Scientist: The target is glycine hydroxymethyltransferase from Protostomia, possibly a single domain of it: MFLFPGPHNHTIAAIAVALKQCLTNEFVEYSRQVIKNAKALSDRLIHHGYAIATGGTDNHLCLVDLRPKGLEGSRIETVLDLAHIACNKNTCPGDVSAFRPGGIRLGTPALTSRGFKEEDFVQVADFIHEGIEIFNKHKSNAGKTIKEFKEFVEKDQAFKDEIRGLGERVEKFTDKFDIPGNDEI

The starting design is a 65-residue minibinder: MRRRRIPFGEADTPEVRELEKVVREVGRENGAPESKINVMAALVRAFLADEGPDYLIRILLKLAS

Which part of the target are we looking at?

Colleague: A surface formed by helices spanning T11 to V34 and P109 to R114, the stretches H84 to N88 and R105 to G107, and residues near the C-terminus. All structures and binding outcomes here are computed, and none is measured.

Scientist: What happens to binding in the R5K/L56V variant?

Colleague: It likely stays put. Binder position 5, in the N-terminal loop, keeps its positive charge, and position 56, in helix 3, stays hydrophobic. Neither the start nor the variant settles into a reliable pose, so the start remains the working design.

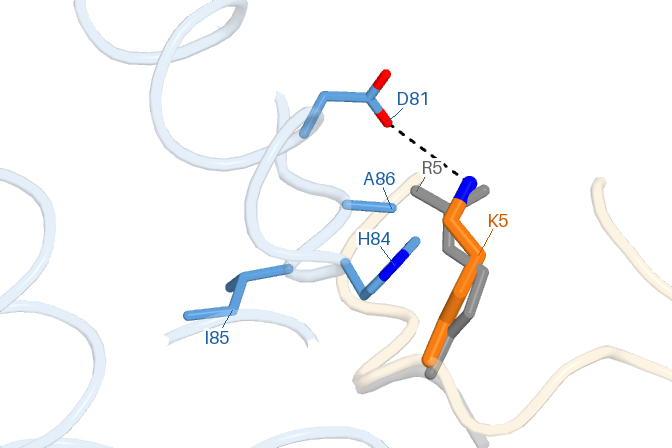
R5K near target D81, H84, I85 and A86, with the old side chain gray, the new one orange and target residues blue. Dashes in these pictures mark polar contacts in a single prediction; the text goes by what most predictions agree on, which may be fewer bonds.

Scientist: What does R4L/A46R do to the interaction?

Colleague: It is predicted to loosen it. The binder's loop loses a charge and helix 2 gains one, but with no dependable pose, contacts cannot explain the decline. The start stays.

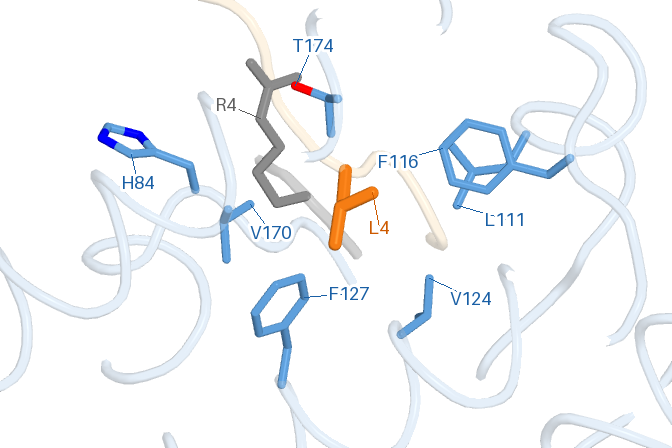
R4L near target H84, L111, F116 and V124, with the old binder laid onto the new pose.

Scientist: Should I expect G9A to boost binding?

Colleague: Yes, a boost is likely, and a confident pose appears. In the binder's loop, A9 makes a backbone-to-backbone hydrogen bond with target A86 and packs against A86 and C87. Alanine is less flexible than glycine, which may help hold the loop in shape. This becomes the working design.

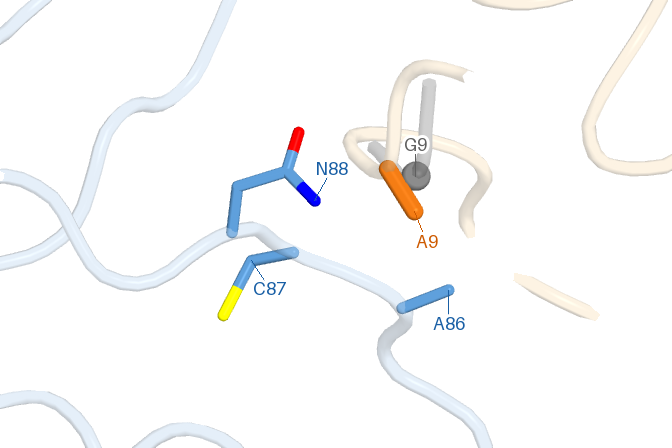
G9A with target A86, C87 and N88.

Scientist: Is F8I/L61Q enhancing, neutral or detrimental for affinity?

Colleague: Neutral, in the prediction. Binder F8 sits in a hydrophobic pocket that includes target L41, I85, L106, F121 and V124. The smaller I8 fills less of it but adds a backbone bond to target G107, perhaps an even trade. In helix 3, Q61 only grazes target A18, where leucine packs. Neither is kept.

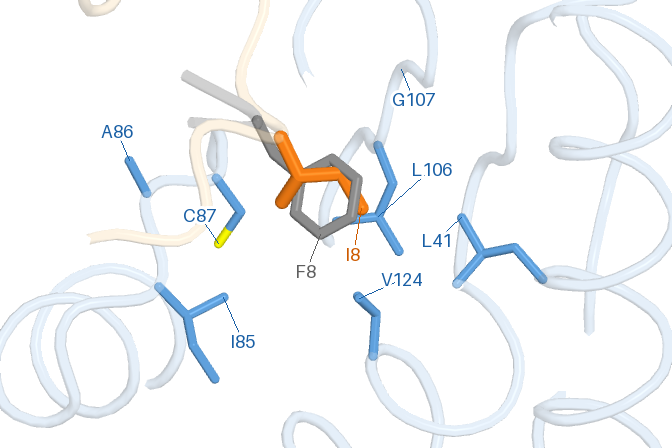
F8I with target L41, I85, A86, C87, L106, G107 and V124.

Scientist: Could R58P/A64I cost the binder some grip?

Colleague: Yes, the modelled grip loosens, and the pose becomes uncertain. In helix 3 of the working design, R58 rests on target I185 and A64 on target Q21 and C22. Proline may break the helix, or isoleucine may crowd its neighbours. Both are dropped.

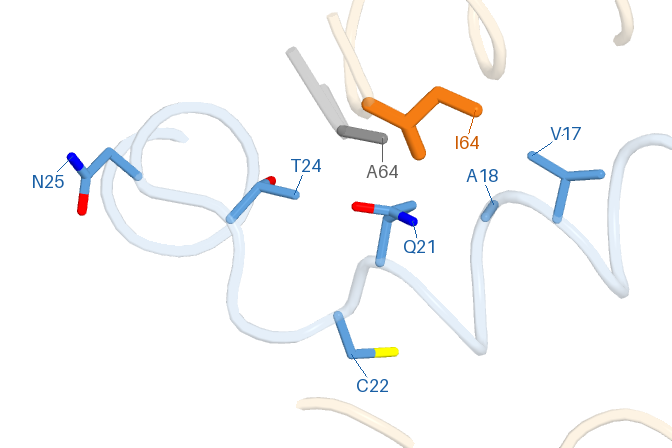
A64I near target A18, Q21, C22 and N25.

Scientist: Is the I6Y variant a poorer binder than the working design?

Colleague: Yes, it is predicted to be poorer, with no reliable pose. The binder's loop residue I6 bonds through its backbone to target H84 and A86 and nestles among I85, V124, V170 and T174. Tyrosine is probably too large or polar for that space, so I6 stays.

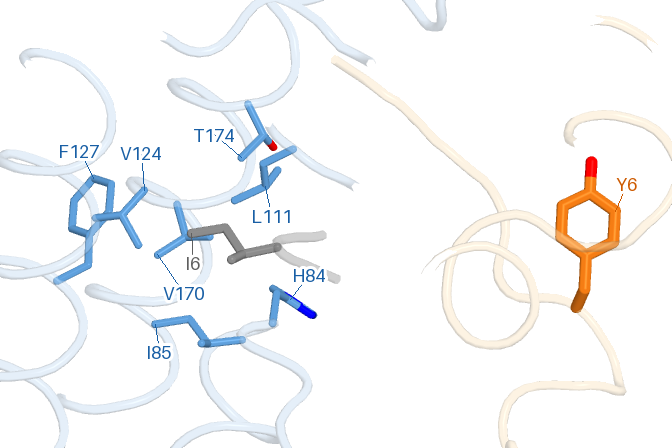
I6Y near target H84, I85, V124, V170 and T174, with the variant laid onto the earlier design's pose.

Scientist: What happens to binding with R4K/A9V?

Colleague: It likely holds steady. Binder K4 retains the backbone bond to target T174 but loses arginine's salt bridge to D175, while V9 reproduces alanine's contacts. Binder N38 also gains a bond to the backbone of target T57. The salt bridge seems dispensable here, and the working design is unchanged.

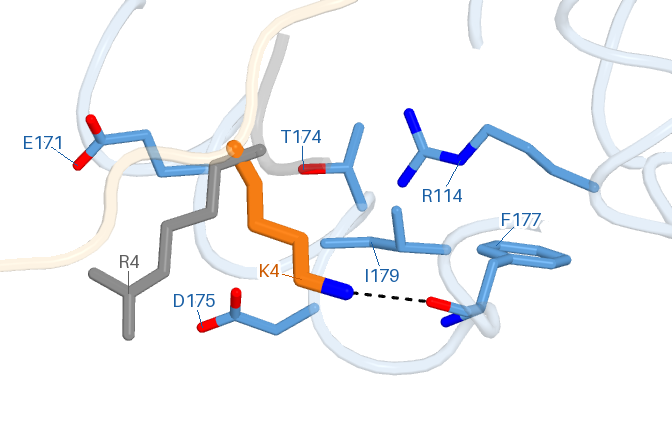
R4K with target E171, T174 and D175.

Scientist: Tell me what N38E/M40F does to the interaction.

Colleague: Nothing notable is predicted. Both sit in binder helix 2. Position 38 only skims target H60 either way. F40 covers target L19, C22 and L23 as methionine does, though it loses F27, suggesting that this patch accepts either hydrophobic shape. Neither carries forward.

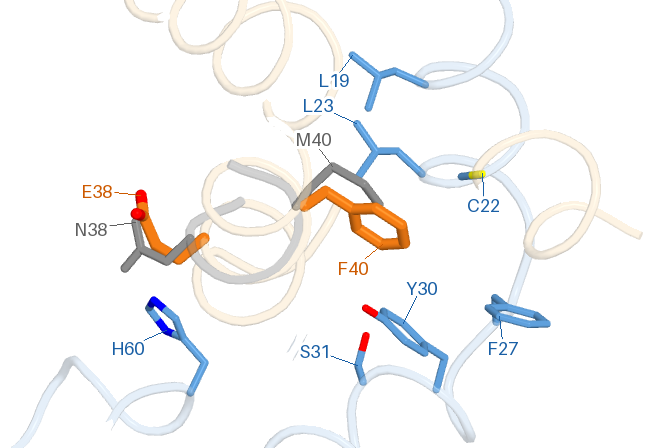
N38E/M40F with target L19, C22, L23, F27 and H60.

Scientist: Should I expect a boost from M40F/Y55R/A64S?

Colleague: No, expect no change. Binder F40 now matches methionine's contacts, and S64, still small, matches alanine's. In helix 3, R55 forms a hydrogen bond to target N182, which tyrosine merely brushes, without any net benefit. The working design stands.

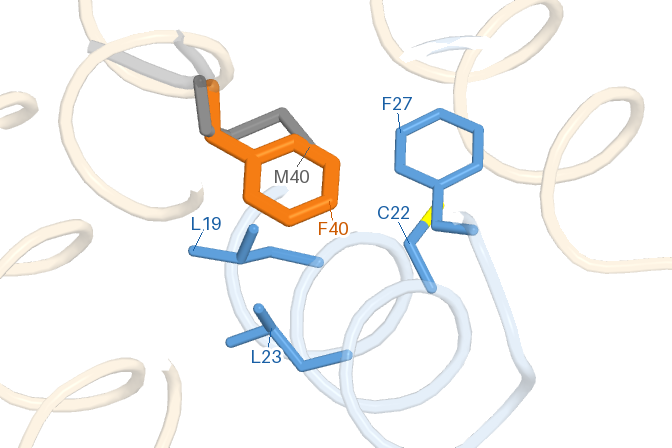
M40F with target L19, C22, L23 and F27.

Scientist: How would you classify V23W: enhancing, neutral or detrimental?

Colleague: Neutral, as computed. In binder helix 1, valine and tryptophan both lean on target L19. The large ring finds no further partner, which may be why it adds nothing. V23 stays.

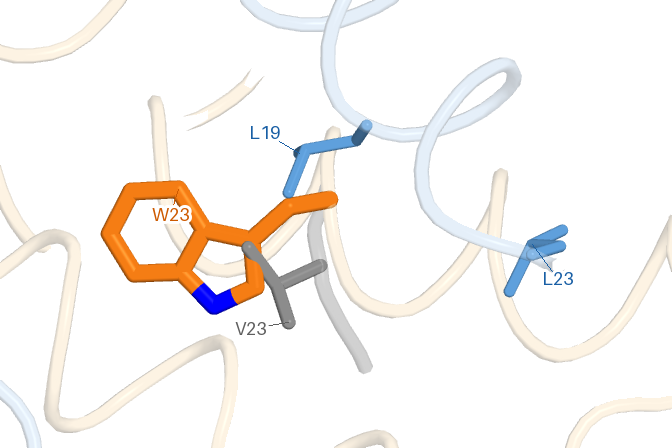
V23W with target L19 and L23.

Scientist: Could F8H/R58K weaken the grip?

Colleague: Yes, it is expected to weaken, and no dependable pose remains. Polar histidine plausibly suits the greasy pocket around binder F8 badly. However, binder R58, which lies against target I185, changes too, so the cause is unresolved. Both are discarded.

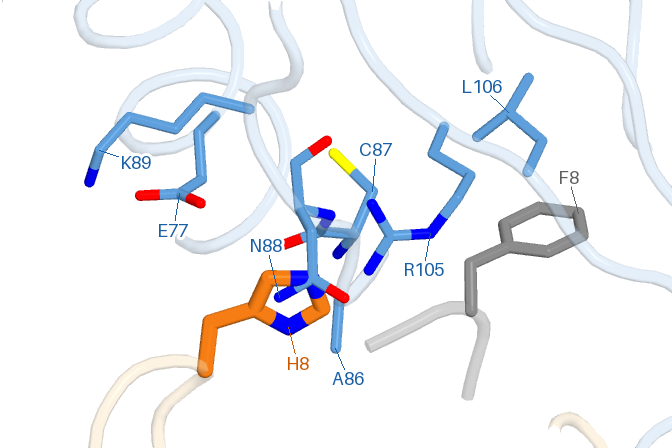
F8H near target A86, C87, N88, R105 and L106, with the variant laid onto the earlier design's pose.

Scientist: Is F8L/K36Q a poorer binder than the working design?

Colleague: No, it is predicted to be a better one, and becomes the working design. Binder L8 packs only on target L106, but its backbone bonds to both A86 and G107, and binder P7 gains contact with target A110. In helix 2, Q36 gives up lysine's packing on target L23 and F27 and its bond to the N25 backbone. The loop may seat better, though I8 makes the same backbone bonds without a gain, and Q36 could contribute.

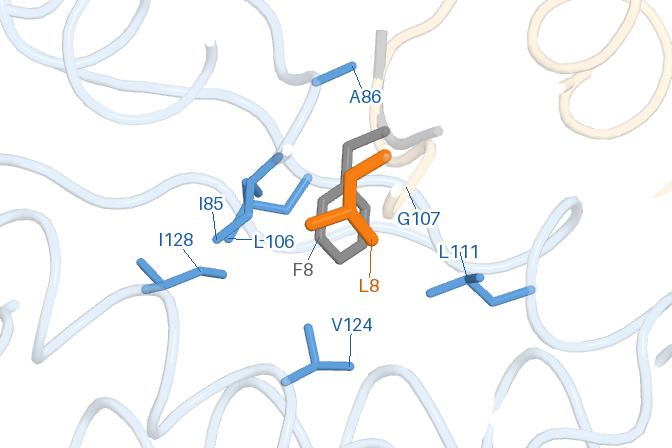
F8L with target I85, A86, L106, G107, L111 and V124.

Scientist: What happens to binding in the R2E/N38S variant?

Colleague: It likely stays level. Binder loop position 2 hardly meets target I179 with either charge. S38 gains a hydrogen bond to target D58, but that appears to matter little at this fringe. Neither is adopted.

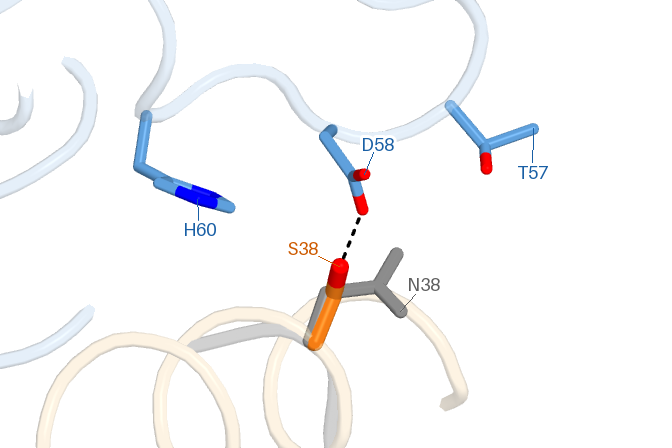
N38S with target T57, D58 and H60.

Scientist: What does L8F/N38D do to the interaction?

Colleague: In the model it loosens it. Binder F8 refills the pocket, but the bond to target G107 goes, as does binder P7's contact with target A110. D38 just brushes target H60. This supports leucine at position 8, although aspartate near the acidic target D58 could also hurt. The working design keeps L8 and N38.

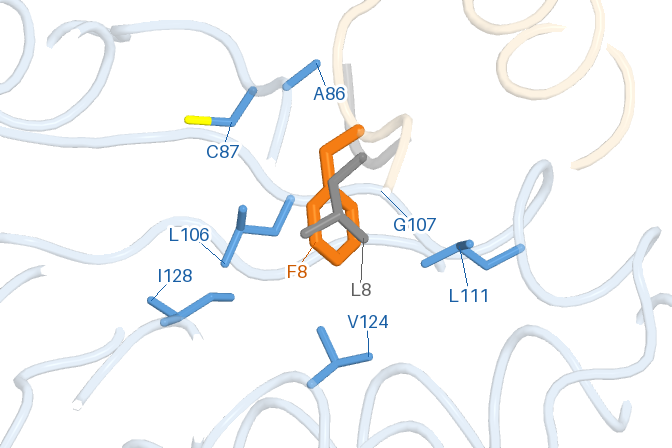
L8F with target A86, C87, L106, G107, L111 and V124.

Scientist: Should I expect Y55H/I59T/L61Q to boost binding?

Colleague: Yes, a boost is likely, and all three enter the working design. In binder helix 3, H55 loses tyrosine's faint contact with target I179 and P180, T59 trades packing on P180 for a light touch on S113, and Q61 leaves A18. These losses don't explain the gain. More polar residues may suit partly exposed positions, but no single substitution can be credited.

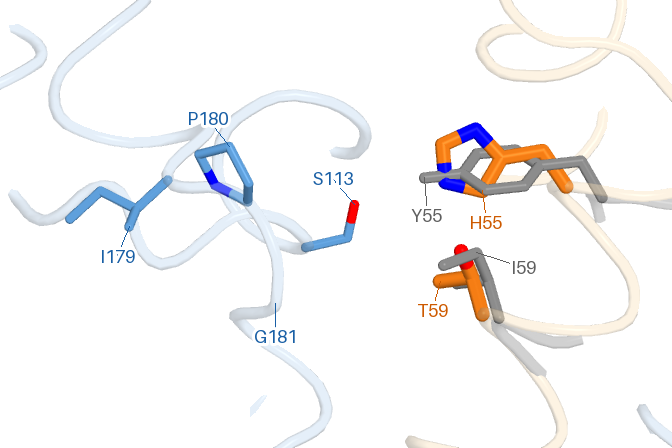
Y55H/I59T with target S113, I179, P180 and G181.

Scientist: Is V39I/K62R enhancing, neutral or detrimental?

Colleague: Enhancing, by prediction, so both are carried forward. In binder helix 2, I39 meets target Y30, S31 and V34 as valine does, with an extra carbon that may improve the fit. In helix 3, R62 packs on target P180, whereas lysine only grazes D183. Either could be responsible.

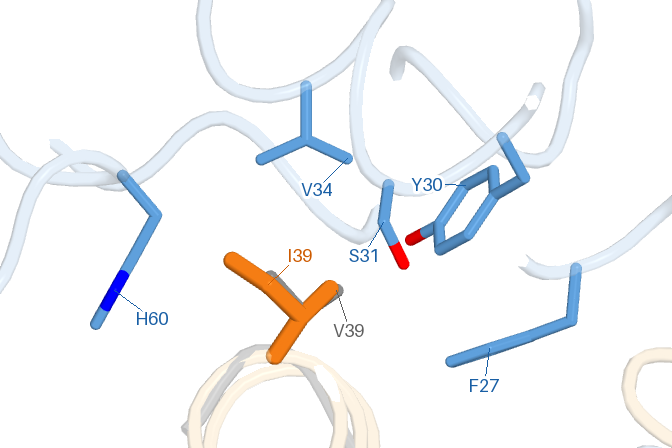
V39I with target F27, Y30, S31, V34 and H60.

Scientist: Could V22L/L60F cost some grip?

Colleague: Yes, the predicted grip loosens. In binder helix 1, L22 packs on target A16, which valine scarcely reaches. In helix 3, F60 meets target A18, L19 and C22, just as leucine does. The contacts show no obvious fault, and neither is kept.

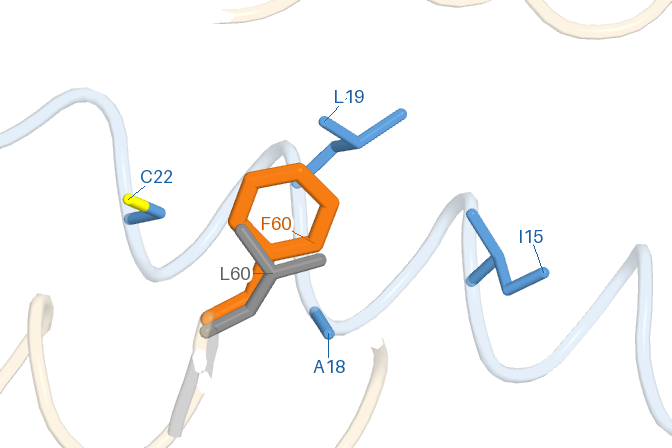
L60F with target I15, A18, L19 and C22.

Scientist: Is R3K/L60F a poorer binder than the working design?

Colleague: Yes, it is expected to be poorer, and is set aside. In the binder's loop, K3 gains a backbone bond to target R114 and packing on I179, where arginine has no lasting contact. F60 again keeps leucine's partners. Both L60F variants decline, so the ring may fit badly, though it is never tested alone.

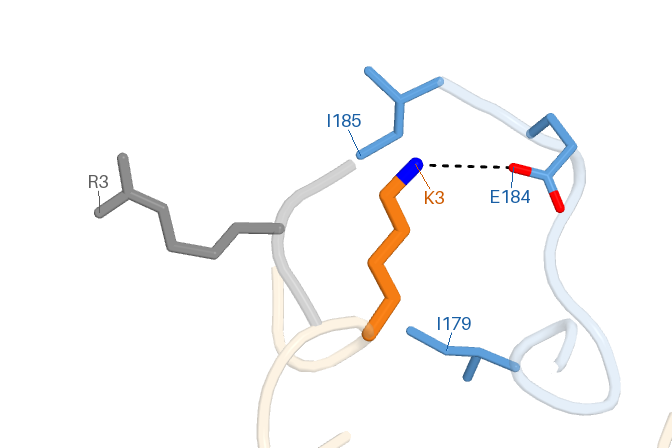
R3K near target I179, E184 and I185, with the old binder laid onto the new pose.

Scientist: Which design comes out best overall?

Colleague: The one carrying F8L/G9A/K36Q/V39I/Y55H/I59T/L61Q/K62R, which has a confident modelled interface and is predicted to bind far better than the start: MRRRRIPLAEADTPEVRELEKVVREVGRENGAPESQINIMAALVRAFLADEGPDHLIRTLQRLAS

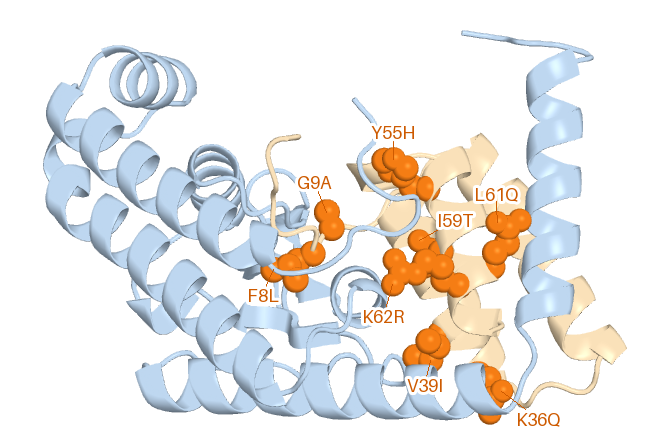
The final complex, with the target pale blue, the binder pale orange and side chains that differ from the start as orange spheres.

Scientist: So what does this target want from a binder?

Colleague: The predictions favor a loop whose backbone pairs with target H84, A86 and G107, using binder I6, L8 and A9. Position 6 suits isoleucine, position 8 an aliphatic residue, apparently leucine, and position 9 alanine or valine. Flanking binder residues R4, R5 and E10 form salt bridges with target D175, D81 and R105, though the first seems optional.

On the binder's helices, they favor hydrophobic I39, M40 and L60 against the target surface from A18 to V34, a small residue at 64, and R62 against target P180. The polar set H55, T59 and Q61 is favored as a group.

The clearest things to avoid are tyrosine at binder position 6 and glycine at 9. Histidine at 8, phenylalanine at 60 and replacing R58 are also suspect, though each appears only alongside another substitution. Extra contacts alone do not reliably improve predicted binding.